# Designing a minibinder for a folate pathway enzyme

The target is 2-amino-4-hydroxy-6-hydroxymethyldihydropteridine diphosphokinase, a folate biosynthesis enzyme from Gammaproteobacteria. Its site spans strands, helices and loops that mix aromatic and charged side chains. Structures and outcomes alike come from computer prediction, not from experiment.

Target sequence: MPRVYIGIGSNIDRENSIRGAVRELTAHYGQLTLSPVYESKALGFEGENFYNLVTGFDSAEPIEQITETLSRIESRLGRVRQENRFSARTLDLDLLLYGDLVQHDDKVNLPHPDIRRYAFVLSPLADIAPDLRHPETGLACAKMWQQFEMGKQEMWKTNFDPRT

Starting binder, 77 residues: MDEIYEMTRANKPKFSMVQRRILNHLSAAYLRLQATDDEDERERARKEMRELLAALREKGDSPEVRRISRRAERAAR

In silico complex, binder last:
């Protein structure tokens, strides 16, 4: 059964968006491993700071079904506010790894290239899977994090608990 | 349903996470533009959309990025 890793991020109504995402993922996949939640400055544009985390779980679902489930959760939580007619949220759910699969085509892009690009992906992944070897670099995620060059990326751990 | 949001979802594997973050904020600004008749609020949303479009161009070019950008540029006029 493949081990699946998902990146979770938000910067508009971010606490509610992330709590909702964790609740929906738990309902569908069962017990999740969750990283600490990180806060980071928006990279690439002017915006509110992001919260990001990574979750891991085992699933026999094919990638197409996982992708469809993630899209459904994003659509439900990222566009619709029951309490405020004109509020918007952001919610990003990104498939990072599906076991040791390497596949890069129009439909599937795994391992997600951004594991190697962004601290807000790699740091939380390394927190929950330090010994996991990235199937393309051959390095453990903890080693990849040790070697990671932050550049202009600004990020720190938070005490936000997405389960409450 | 927002066309920008739908096009972003349909092409998810073709965008970096930073590109998708920009696109999602572009979609949120477009939603605010559609949700109000107040011209000051509309102009603030348009300005935000133009800034996000400039940021998106800096992150890379592709047919998908160009298609979404054209839709958003028309709305931001």
């Amino acid at each position: 059964m493949p081990r699946v890793y998902i990146g979770i991020g938000s910067n508009i109504d971010r606490e509610n968006s992330i709590r909702g995402a964790v609740r929906e993922l738990t309902a569908h996949y069962g017990q999740l491993t969750l990283s600490p939640v990180y806060e980071s400055k928006a990279l690439g544009f002017e915006g509110e700071n992001f919260y990001n985390l990574v979750t891991g779980f085992d699933s026999a679902e094919p990638i197409e079904q996982i992708t469809e489930t993630l899209s459904r959760i994003e659509s439900r939580l990222g566009r619709v506010r029951q309490e405020n007619r004109f509020s918007a949220r952001t919610l990003d759910l990104d498939l990072l790894l599906y076991g040791d699969l390497v596949q890069h085509d129009d439909k599937v892009n795994l391992p997600h290239p951004d594991i190697r690009r962004y601290a807000f992906v790699l740091s939380p992944l390394a927190d929950i899977a330090p010994d996991l070897r990235h199937p393309e670099t051959g390095l453990a995620c903890a080693k990849m994090w040790q070697q990671f060059e932050m550049g202009k990326q600004e990020m720190w751990k938070t005490n936000f608990d997405p389960r409450t | 349903m927002d066309e920008i949001y739908e096009m972003t979802r349909a092409n998810k594997p073709k965008f970096s996470m930073v590109q998708r973050r920009i696109l999602n904020h572009l979609s949120a600004a477009y939603l605010r533009l559609q949700a109000t008749d107040d011209e000051d609020e509309r102009e603030r949303a348009r300005k935000e959309m133009r800034e996000l479009l400039a940021a998106l161009r800096e992150k890379g070019d592709s047919p998908e990025v160009r298609r979404i950008s054209r839709r958003a540029e028309r709305a931001a006029r």

Each variant is built on and compared with the reference, the best design so far, and its changes carry forward only if it becomes the new reference. Residues belong to the binder unless marked as the target's.

## The rim and outlying positions

Q: S16, in a loop, grazes target D114, R117 and Y118; K59 in helix 3 grazes target G44; loop residue D61 has no lasting contact. What do S16T, K59Q and D61L do together?

A: Predicted affinity is higher, and this variant becomes the reference. T16 keeps the same light contacts, Q59 also brushes target Y118, and L61 stays clear. These small differences do not explain the gain.

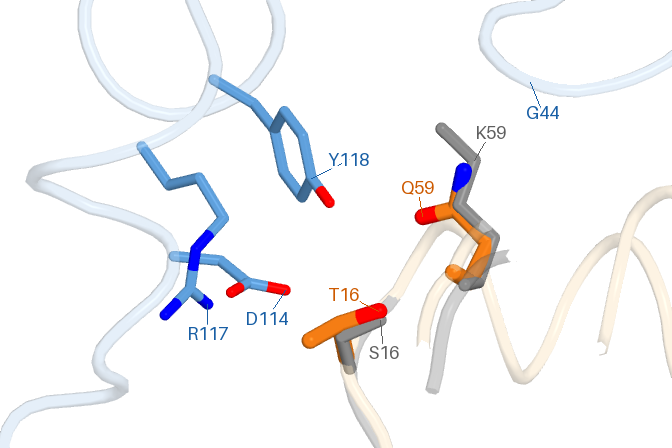
S16T and K59Q near target G44, D114, R117 and Y118, with old side chains gray, new ones orange and target residues blue. These views use one predicted model apiece and draw its polar contacts as dashes; the discussion ignores those that don't recur across predictions.

Q: P13 in helix 1 rests against target K107, and its backbone hydrogen-bonds to target N109. How does P13L fare?

A: It is predicted to be helpful and joins the reference. L13 lies against target K107 and V108. Nearby, K12 gains a salt bridge to target D94 and T16 engages target R117 and Y118, while K14, R20 and N24 lose contacts. Removing proline may let this segment settle differently.

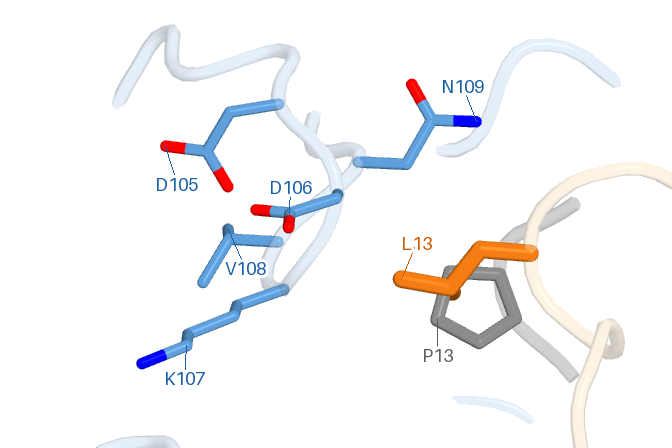
P13L beside target D105 through N109.

Q: D40 in helix 3 makes no stable contact with the target. What follows from D40A?

A: Predicted affinity is about the same. A40 is also out of reach, which probably explains why the charge matters little.

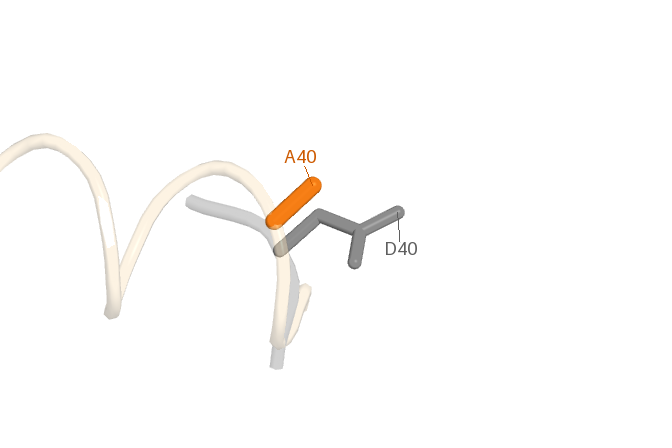
D40A, with no target residue close enough to draw.

Q: Q59 brushes target G44 and Y118. What is the effect of Q59E?

A: The change is predicted to be harmless, with no clear gain. E59 hydrogen-bonds to target Y118, but an exposed bond may merely replace one with water.

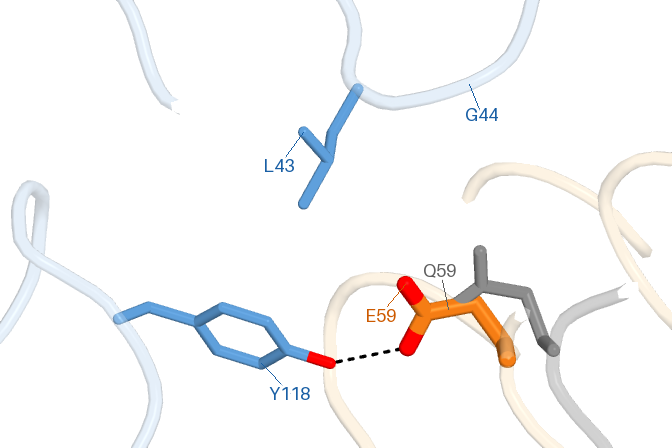
Q59E near target L43, G44 and Y118.

## The acidic patch and its neighboring helix

Q: K12 in helix 1 forms salt bridges with target E74 and D94 and bonds to the target L93 backbone. In helix 2, R20 pairs with target D92 and D94, and N24 skims target A88, R89 and D92. What happens with K12R, R20N and N24H?

A: This variant is predicted to bind worse. R12 keeps lysine's partners and H24 skims target D92, but N20 loses its contacts and L13 leaves target V108. The lost salt bridges are a plausible cause, though R20N is not isolated.

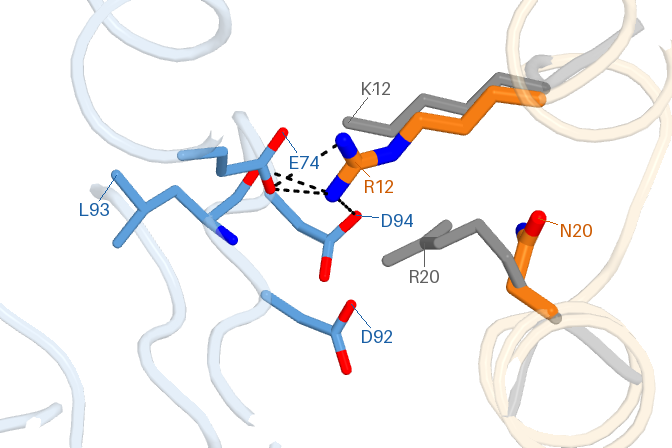
K12R and R20N near target E74, D92, L93 and D94.

Q: R9 in helix 1 only just reaches target S71. How does R9S compare?

A: By the model, it is about as likely to bind. S9 makes no lasting contact, suggesting that the original touch contributes little.

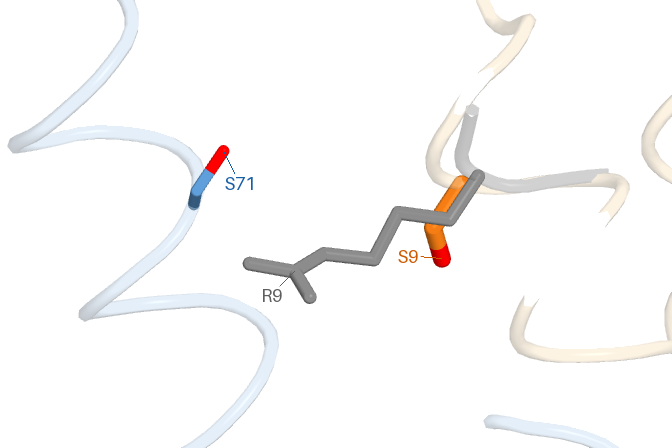
R9S near target S71.

## The aromatic surface

Q: M17 in helix 2 nestles among target D94, H112, D114, F120 and V121. R9 grazes target S71, and A55 in helix 3 grazes target G44 and F45. What comes of R9I, M17Q and A55V?

A: Predicted affinity is much lower. Q17 hydrogen-bonds to target N52 and meets target D92 and F120, but leaves target H112 and V121. I9 is out of contact. V55 presses against target G44 and F45, while R21 loses that ring. A polar amide may suit methionine's pocket poorly, and valine may add crowding.

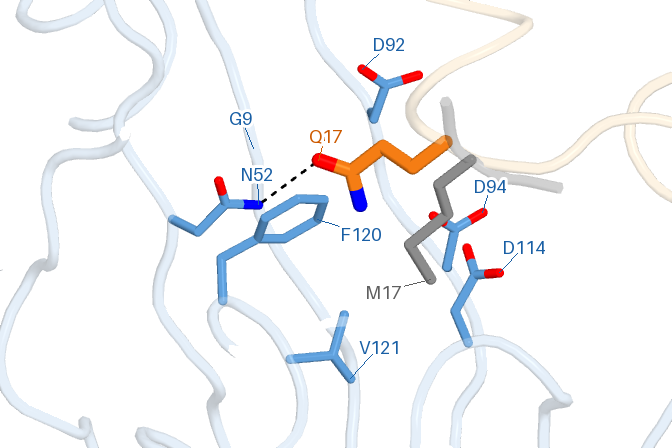
M17Q among target N52, D92, D94, D114, F120 and V121.

Q: Y5 in helix 1 lies against target R89. In helix 2, V18 meets target L43, Y118 and F120, and H25 meets target F45. What do Y5I, V18A and H25F do?

A: Together they are predicted to be very harmful. F25 spreads across target N11, F45, G47, E48 and F50, but I5 disengages, A18 retains only target Y118, and R21 leaves target F45. Lost packing may outweigh the new contacts, or the larger ring may itself disturb the fit.

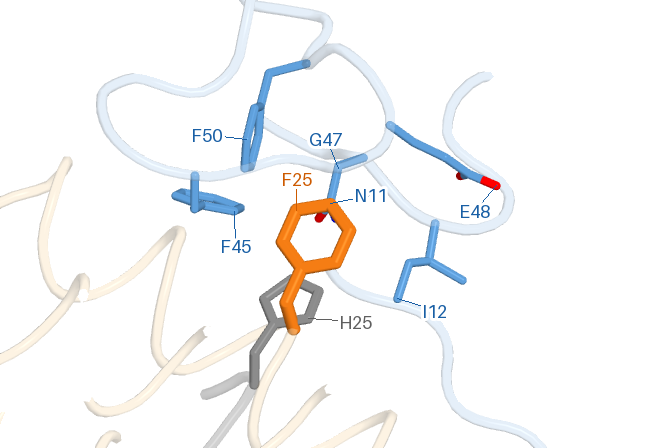
H25F near target N11, F45, G47, E48 and F50.

Q: V18 contacts target L43, Y118 and F120; I22 in helix 2 covers target F45; A55 skims target G44 and F45. What about V18F, I22A and A55Q?

A: The variant is far less likely to bind, by the model. F18 loses target F120, and both A22 and R21 lose target F45. Q55 meets target G44 and bonds to the target L43 backbone. Disrupted hydrophobic packing is the likely cost, with no single change identifiable as the cause.

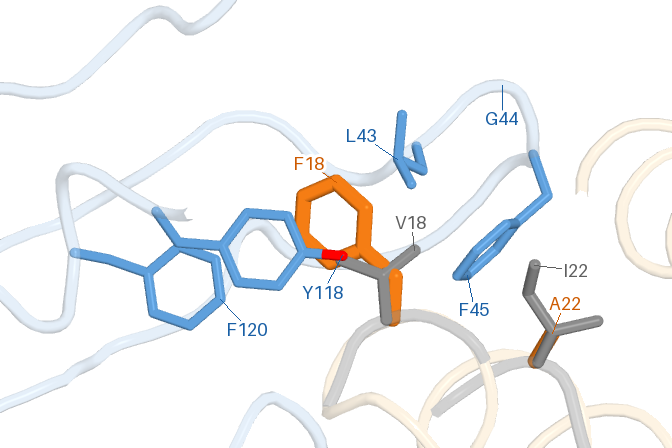
V18F and I22A near target L43, F45, Y118 and F120.

Q: R21 in helix 2 runs along target F45, F50 and F120 and hydrogen-bonds to target N52. What does R21I do?

A: It is predicted to be harmful. I21 keeps target F45 and F50 but misses target F120 and N52. The position seems to reward arginine's long reach and polar tip.

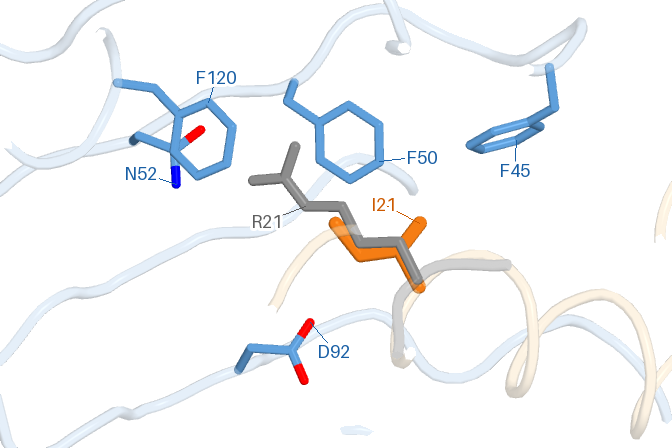
R21I among target F45, F50, N52 and F120.

## The flanking loops

Q: L52 in helix 3 leans on target F45, while E3 in helix 1 and E73 in helix 4 have no stable partner. How do E3P, L52Y and E73R fare?

A: Predicted affinity is essentially unchanged. Y52 still leans on target F45, apparently standing in for leucine, and P3 and R73 remain clear.

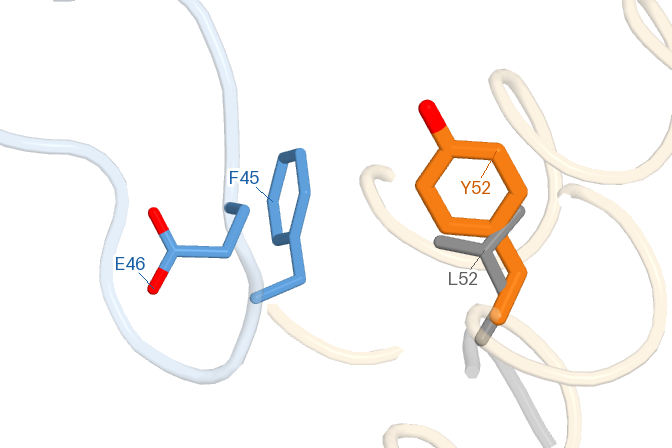
L52Y beside target F45 and E46.

Q: L13 sits against target K107 and V108. What results from L13N?

A: The variant is predicted to bind about equally well, so leucine stays. N13 bonds to the backbone of target D106 and K107 and touches target N109. Polar contacts can apparently replace packing here, consistent with proline's removal being what helped earlier.

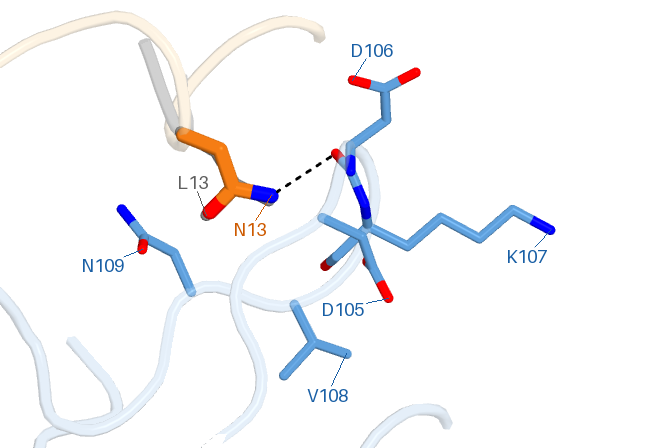
L13N beside target D105 through N109.

Q: The terminal M1 and nearby E3 lack lasting contacts, and L52 rests on target F45. What happens with M1R, E3P and L52Y?

A: This variant is predicted to bind better and becomes the reference. R1 and P3 stay clear, Y52 only brushes target F45 and E46, and N24 gains packing against target R89. E3P and L52Y were neutral alongside E73R, which hints at a role for M1R, but the contacts offer no clear explanation.

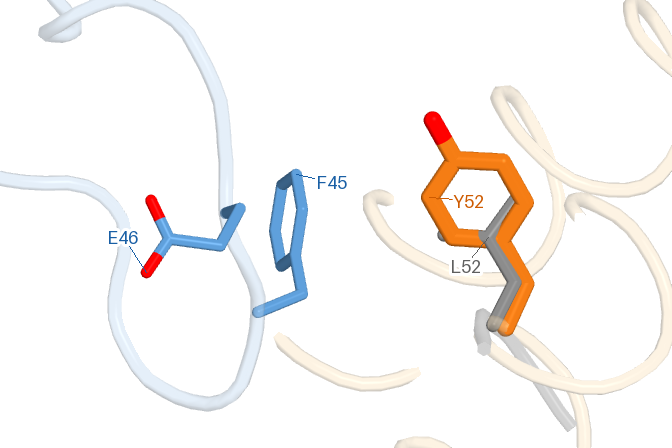
L52Y near target F45 and E46.

## The central pocket and its surroundings

Q: L13 touches target K107 and V108, M17 fills the pocket by target H112, F120 and V121, and N24 meets target R89. What do L13M, M17W and N24A bring?

A: Predicted affinity falls sharply. M13 keeps only target K107, and A24 grazes target A88 and T90. W17 trades target H112 and V121 for neighbors including target F50 and Y118, while R21 leaves target N52 and F120 for target D92. The bulky indole may displace R21, although the other changes could contribute.

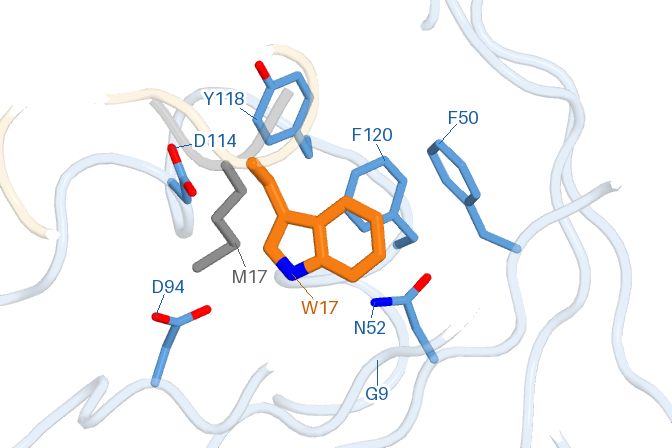
M17W among target G9, F50, N52, Y118 and F120.

Q: M17 occupies that same pocket, R21 joins target N52 and the aromatic rings, and L31 in helix 2 contacts target F86. How do M17R, R21F and L31W compare?

A: The model makes this variant less likely to bind, and the binder shifts position. R17 forms a salt bridge with target D94 and bonds to target G7 and N52. F21 reaches target G9 through N11 but loses target F45 and N52, and W31 only skims target R81. The new bonds apparently cannot compensate for the altered packing.

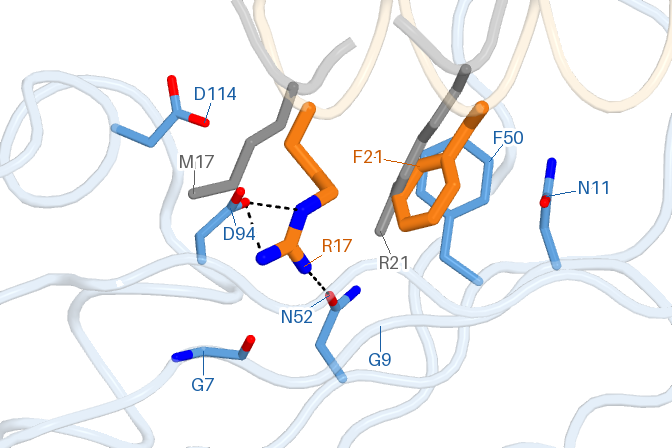
M17R and R21F near target G7, N11, F50, N52 and D94.

Q: Q59 now lightly touches only target G44. What does Q59L do?

A: Predicted affinity is lower. L59 has no stable contact, a loss too small to explain the result. Since glutamate is tolerated, this edge may prefer a polar side chain.

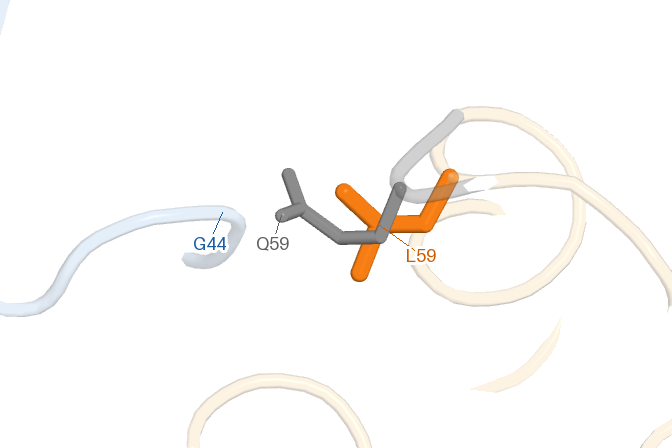
Q59L near target G44.

## What the target wants

The best design carries M1R, E3P, P13L, S16T, L52Y, K59Q and D61L. It is predicted to bind far better than the start, with a confidently modelled interface.

Final sequence: RDPIYEMTRANKLKFTMVQRRILNHLSAAYLRLQATDDEDERERARKEMREYLAALREQGLSPEVRRISRRAERAAR

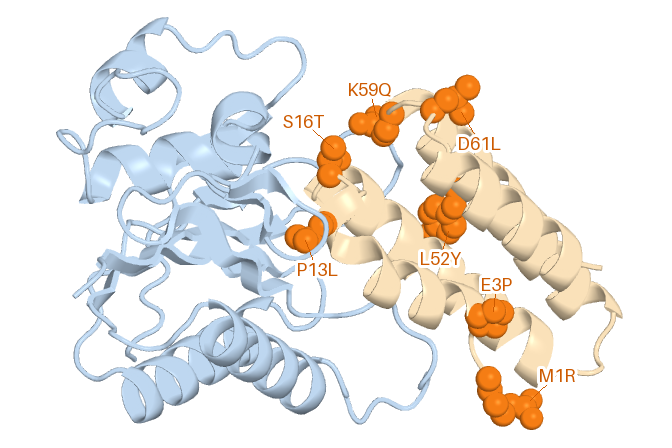
The final complex, with the target pale blue, the binder pale orange and side chains that differ from the start as orange spheres.

The predictions favor preserving the core of helix 2: flexible, nonpolar M17 in the pocket, compact hydrophobic V18 and I22 against the target's aromatic surface, long R21 reaching target N52, and positive R20, assisted by K12, at the acidic patch. Of these, only R21 is changed alone, so the others are less certain.

Predicted gains come from the periphery, where leucine or asparagine suits position 13 and glutamine or glutamate suits position 59. The predictions disfavor isoleucine at 21 and leucine at 59, along with combinations that put polar or bulky residues at 17, resize 18 and 22, or remove the charge at 20, even when new hydrogen bonds appear.